Substitutions in a minibinder against a putative Fis-like DNA-binding protein

Target, a putative Fis-like DNA-binding protein from Gammaproteobacteria: MNGKLLKVHTKDALDNYFDNLNGQKPGDLYSLVLGQVEEPLFKVVMNYTNGNQSRASQILGINRGTLRKKLKTYSITS

Starting binder, 78 residues: DNPLSEKEIEEIIEEIEEAAEEAIEEAKEEGKSKKIKKFLGAMAGGAILIEYMENAPMTAEVAAEGWRALRRVLDAVD

Here is the predicted structure of the unmutated complex.
Amino acid sequence: MNGKLLKVHTKDALDNYFDNLNGQKPGDLYSLVLGQVEEPLFKVVMNYTNGNQSRASQILGINRGTLRKKLKTYSITS
Amino acid sequence: DNPLSEKEIEEIIEEIEEAAEEAIEEAKEEGKSKKIKKFLGAMAGGAILIEYMENAPMTAEVAAEGWRALRRVLDAVD
């Protein structure tokens, strides 16, 4: 994918996202966006480490307890 | 070995950072609140990270590095 095309798509996506989030508070939106990025990221890292939470937490730069809590939140199993 | 060179990895990380910073600066110029600036930065940088995870030969370690870089930019929002 071309880097310029990614930047253009990002701006359009932001405009559409705001238009579609009428009535929602900005603080809630930040948490929603973080979850949308974290979920696929944690899936990829857990697959890469073959379910090894210790290695996954090291790669992600978060402590093991935080990782375990978020894996439960996203329903990611080994 | 690595499907991405060190230079290519650096460029991806910079692209994520620049997209987030650009969205934050634009929102700042429009007088948006801190919460909205963080949201727009997260959307911009996060969309690029997700696109690379879905469409590029990105390792889990590179994806995690991009995520940490994005969080660093977002944590600096005033």

The site is mostly helical and largely hydrophobic. The binder's helix 2 lies along target L14, Y17, Y30, V33 and V37, while helix 3 meets target E38, L41, Y48, I59 and L60. All structures and outcomes here come from computation, not experiment. Each mutant is made from the incumbent, the best design so far, and compared with it. Target residues are labelled as such, and all others are the binder's.

Following K35->Q + G46->S, both in helix 2, predicted binding is essentially unchanged. K35 grazes target G27, whereas Q35 rests on target P26. S46 adds only a light touch on target V33 to the glycine's slight contact with target V37. M43 and L49 also pick up contacts, but the pair brings no net gain and is dropped.

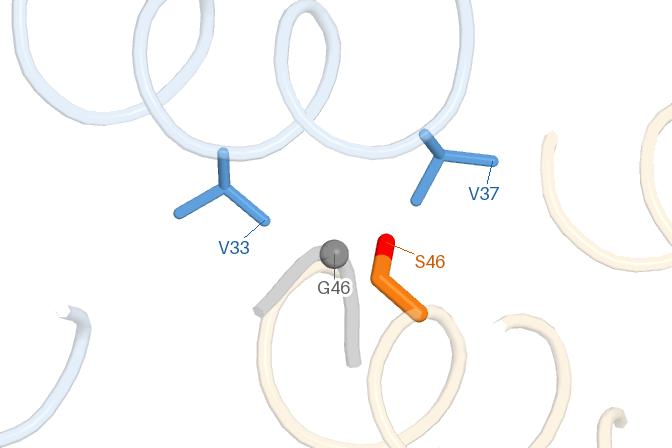
G46->S beside target V33 and V37, with the old side chain in gray, the new one in orange and target residues in blue. These views use one predicted model apiece and draw its polar contacts as dashes; a bond that most other predictions lack is treated as absent in the text.

The complex with the I36->P mutant is predicted to bind less tightly than the incumbent. I36, in helix 2, sits against target F18, and the mutant cannot be placed reliably on the target. Proline lacks a backbone NH and may disturb the helix as well as removing a hydrophobic contact.

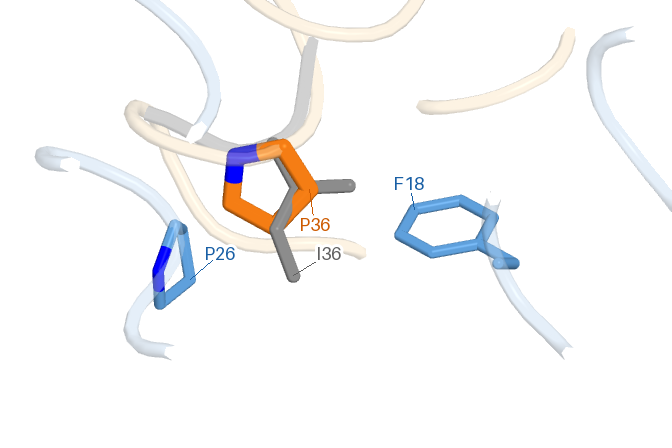
I36->P, laid onto the earlier design's pose, with target F18 and P26.

Modelling places A42->I above the incumbent. In helix 2, A42 reaches only target Y30, while isoleucine also meets target V33 and L34. The larger branched side chain probably fills hydrophobic space that alanine leaves open in this design. The mutant becomes the incumbent.

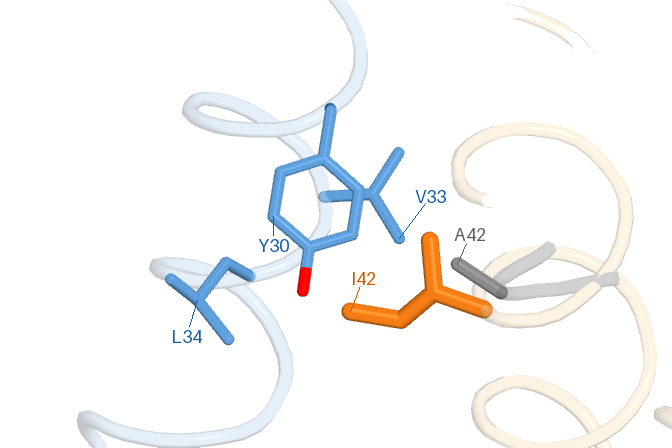
A42->I with target Y30, V33 and L34.

Following I36->T + G46->L, predicted binding is greatly impaired. In the incumbent, I36 now leans on target P26 and G46 lies just off target V37. The mutant has no dependable binding pose. Leucine may crowd a close approach between helices that has room for glycine or serine, but this pair alone cannot apportion the damage.

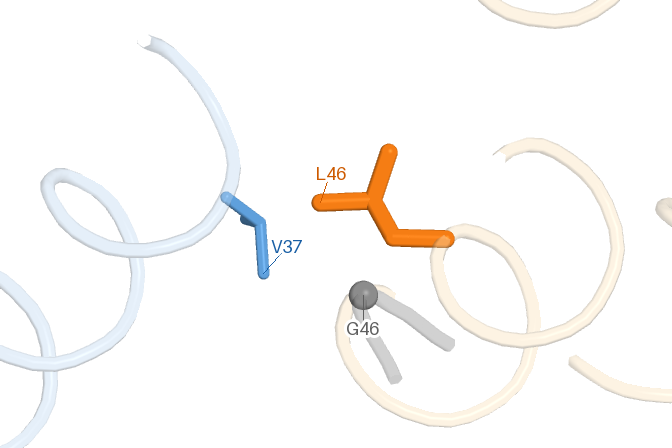
G46->L with target V37.

The R68->E + R71->M mutant is expected to bind far less tightly than the incumbent. Both helix 3 arginines donate hydrogen bonds to the target backbone, R68 at target I59 and R71 at target L60 and G61, where a helix gives way to a loop. Exposed carbonyls at a helix end suit positively charged donors. Neither glutamate nor methionine can serve that way, which may be why no convincing complex forms.

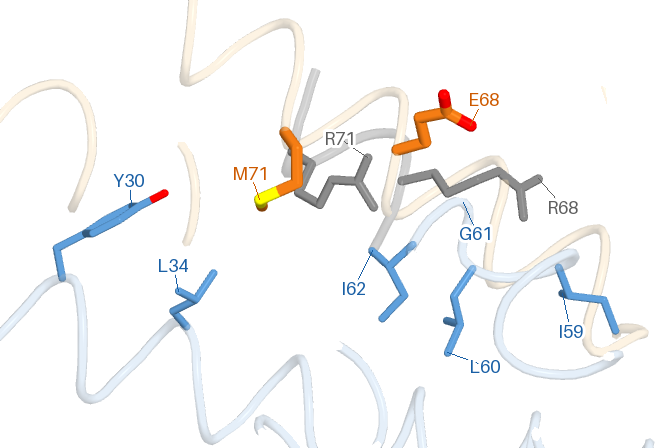
R68->E + R71->M with target Y30, L34, I59, L60, G61 and I62.

Modelling puts I36->T alone below the incumbent. Threonine gives up the packing on target P26 and only brushes target Y17. Nearby, F39 loses target F18 and M43 loses target L14, suggesting that this part of helix 2 sits less snugly. The drop is smaller than with I36->T + G46->L, so leucine probably added a penalty of its own.

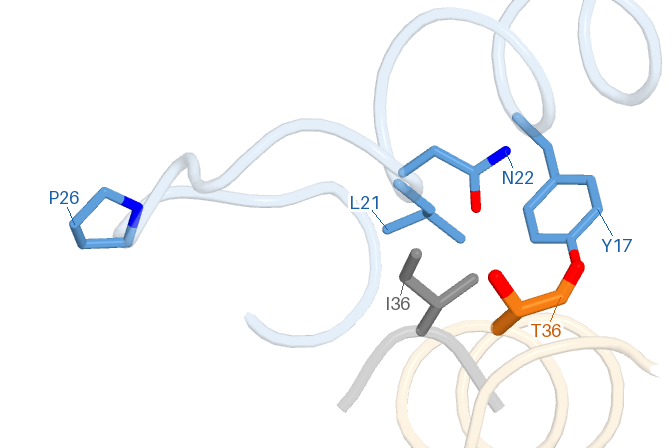
I36->T with target Y17, L21, N22 and P26.

Following A63->R, the complex shows weaker predicted binding. A63, in helix 3, makes only glancing contact with target L41, and the mutant's placement is uncertain. A long, charged side chain is plausibly hard to fit beside this hydrophobic surface.

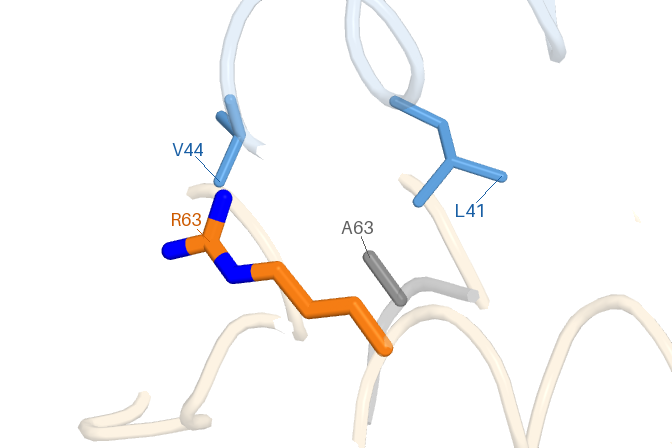
A63->R with target L41 and V44.

The complex with the E61->R + R71->Y mutant is predicted to be much weaker than the incumbent's. E61, in helix 3, lies against target Y48 and hydrogen-bonds to it, and R71 bonds to the target backbone. Arginine cannot accept a hydrogen bond as glutamate does, and tyrosine lacks arginine's charge and multiple donors. No trustworthy pose emerges, and either substitution could be responsible.

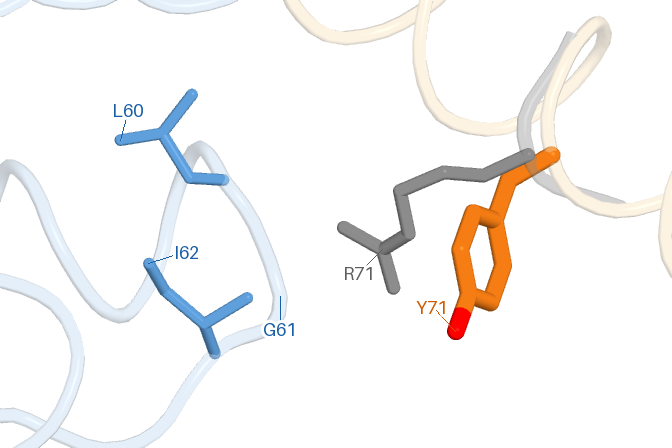
R71->Y with target L60, G61 and I62.

Modelling ranks E54->L + R71->K far below the incumbent. E54, in helix 2, only skims target K4, though leucine would remove any charge attraction there. Lysine keeps the charge of R71, but its single amino group may not bridge target L60 and G61 as the guanidinium does. The pose is again unresolved. R71 is the common factor in these heavy losses, although it is never changed alone.

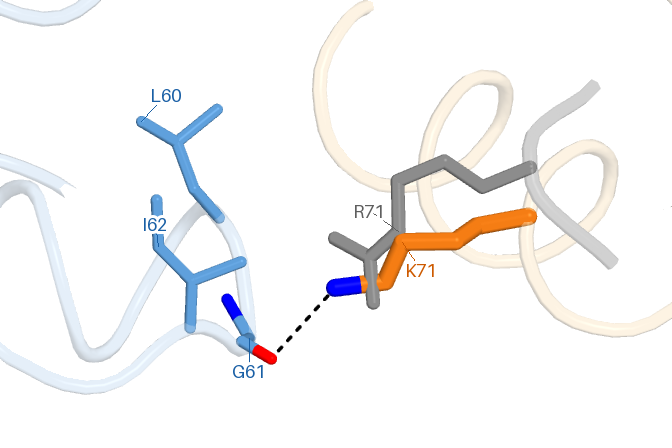
R71->K with target L60, G61 and I62.

Following E61->N, predicted binding is impaired. The model finds no secure arrangement for the complex. Asparagine is shorter than glutamate and uncharged, so it probably cannot maintain the hydrogen bond and packing with target Y48.

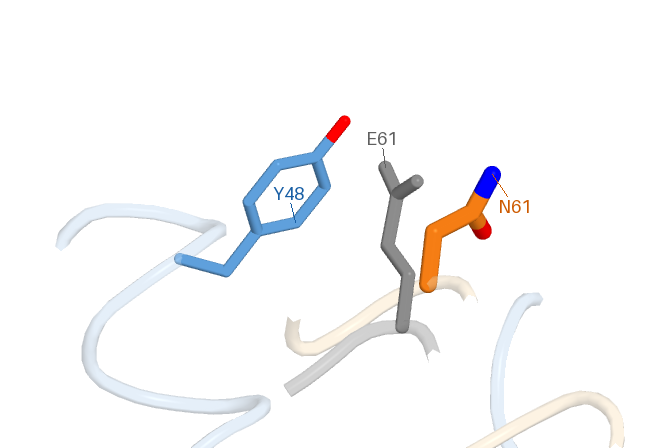
E61->N with target Y48.

The M43->F mutant is predicted to bind about as tightly as the incumbent. M43, in helix 2, contacts target L6, L14, Y17 and V33. Phenylalanine keeps target L14 and V33 and trades the others for target T10. One bulky hydrophobe seems to stand in for another, and the incumbent stays.

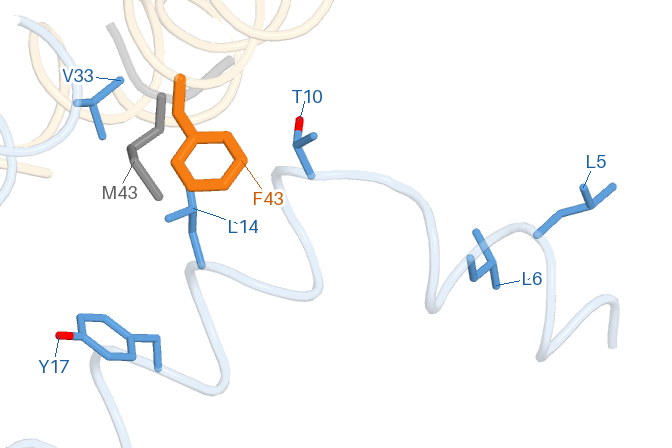
M43->F with target L5, L6, T10, L14, Y17 and V33.

Modelling places M43->F + W67->Y far above the incumbent. W67, in helix 3, packs against target E38, L41 and L60. Tyrosine keeps these, adds target F42 and hydrogen-bonds to target E38, while F43 here contacts only target V33. Since M43->F alone makes little difference, the gain points to Y67, at least alongside F43. Its ring appears to suit the hydrophobic pocket and its hydroxyl the neighbouring carboxylate. Both substitutions are carried forward.

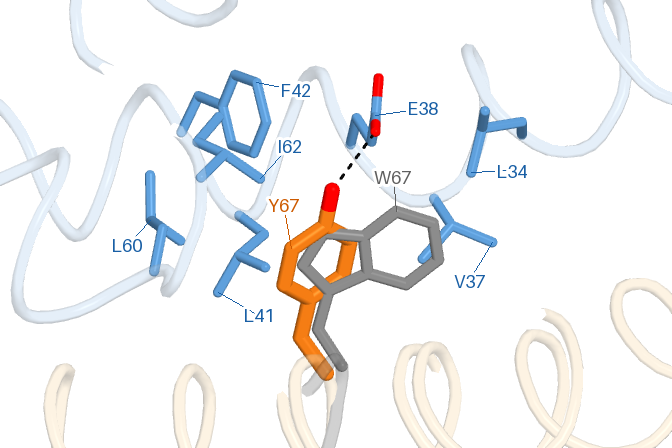
W67->Y with target L34, V37, E38, L41, F42, L60 and I62.

Following K35->E + I36->T, predicted binding improves. K35 grazes target P26 and G27, and E35 grazes only the latter. T36 loses the isoleucine's packing on target P26 and finds no lasting partner. These contacts do not explain the gain. I36->T alone was unfavorable earlier, so the charge reversal or the changed background may matter. The pair joins the incumbent.

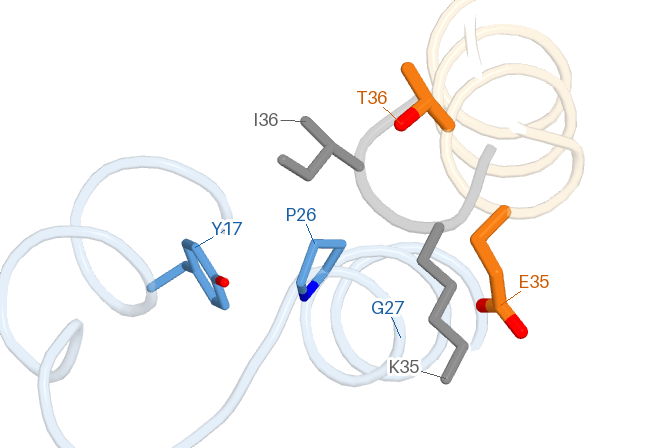
K35->E + I36->T with target Y17, P26 and G27.

The complex with the I50->V mutant is expected to be about as tight as the incumbent's. Both side chains pack from helix 2 against target V37, so the extra carbon of isoleucine seems dispensable. I50 is retained.

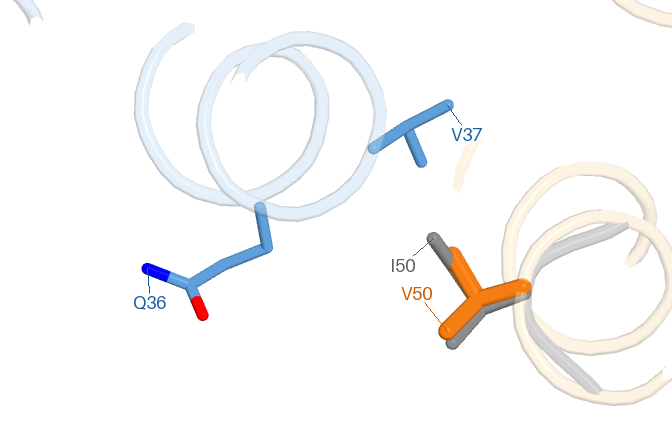
I50->V, with the old binder laid onto the new pose, beside target Q36 and V37.

Modelling puts the reversion I42->A roughly level with the incumbent. I42 now touches target Y30, V33, L34 and V37, and alanine keeps only the first. Meanwhile F43 gains target A13 and R71 gains target L34, which may compensate. The earlier benefit of isoleucine thus appears to depend on the surrounding design. I42 stays.

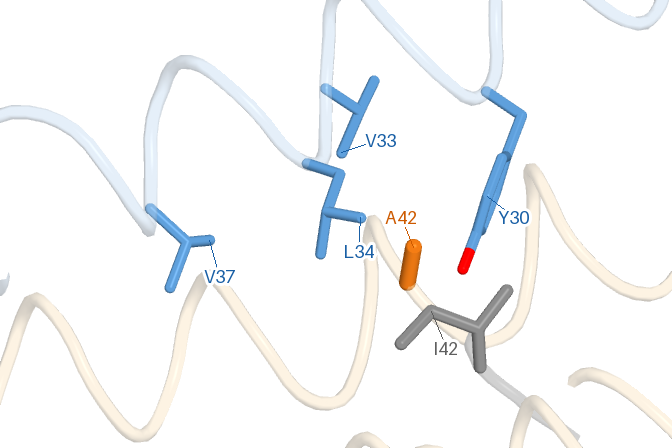
I42->A with target Y30, V33, L34 and V37.

Following D1->S, the complex shows improved predicted binding. Neither residue, in the binder's N-terminal loop, has a persistent target contact, and elsewhere A47 loses its contact with target L6. The interface offers no explanation for the gain. This mutant becomes the incumbent.

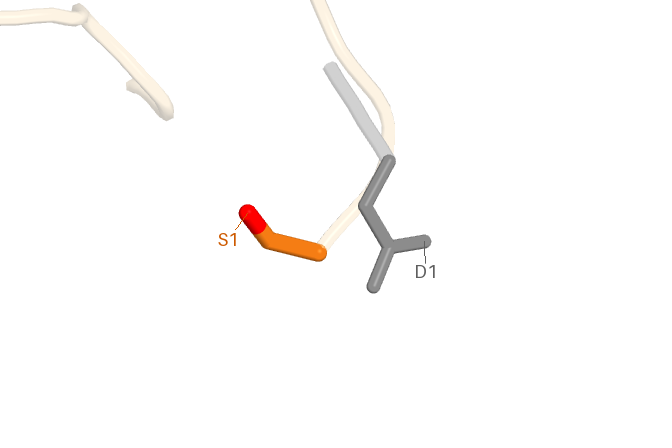
D1->S, with the old binder laid onto the new pose and no target residue close enough to draw.

The K38->N + L74->V mutant is predicted to bind less tightly than the incumbent. K38 in helix 2 and L74 in helix 3 both rest on target Y30, as do their replacements. The shorter side chains may cover the ring less well, though their effects cannot be separated. New contacts from F43 to target V33 and R71 to target L34 do not offset the loss, and the pair is dropped.

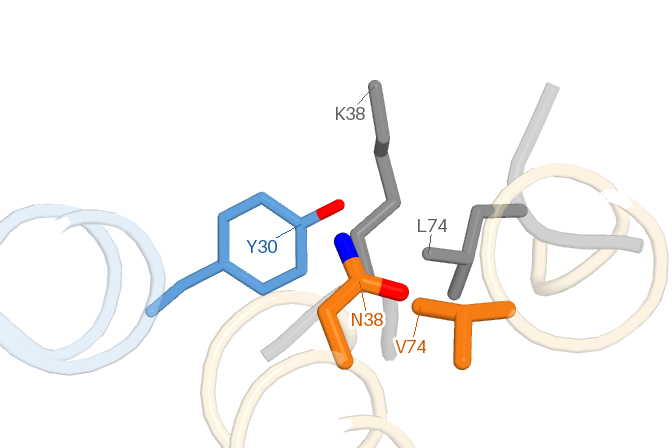
K38->N + L74->V with target Y30.

The best design overall carries D1->S + K35->E + I36->T + A42->I + M43->F + W67->Y. It has a confidently modelled interface and is predicted to bind far better than the start.

Final binder: SNPLSEKEIEEIIEEIEEAAEEAIEEAKEEGKSKETKKFLGIFAGGAILIEYMENAPMTAEVAAEGYRALRRVLDAVD

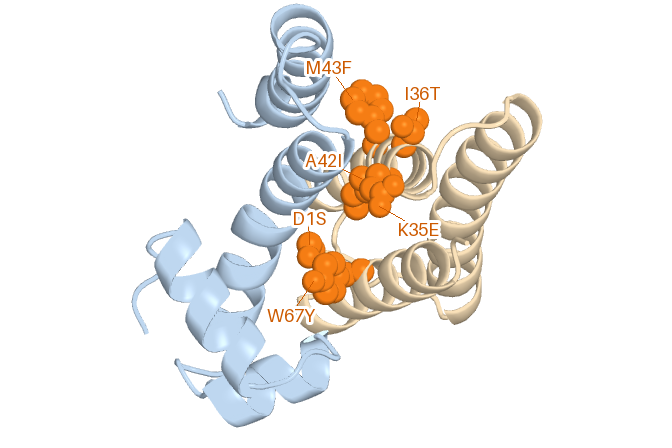
The final complex, with the target in pale blue, the binder in pale orange and side chains that differ from the start as orange spheres.

The predictions favor a hydrophobic face on helix 2. F39 and I42 cover the patch around target Y30 and V33, F43 meets target T10, A13 and L14, I50 meets target V37, and M53 lies on target P40 and L41. There is some latitude, with methionine or phenylalanine at 43, isoleucine or valine at 50 and, in the later background, isoleucine or alanine at 42. The longer pair K38 and L74 is preferred on target Y30.

On helix 3, the predictions favor specific polar partners around that packing. Tyrosine at 67 combines burial with a hydrogen bond to target E38, glutamate at 61 pairs with target Y48, and arginine at 68 bonds to the backbone of target I59. Arginine also seems worth keeping at 71, where it bonds to the target backbone in earlier designs and forms a salt bridge with target E38 in the final one. The small A60 and A64 sit against target Y48 and I59, respectively. The results argue against proline at 36, arginine at 63, asparagine at 61 and probably bulk at 46. S1 and the pair E35 and T36 are favored for reasons the contacts do not reveal, so they may not transfer to another binder.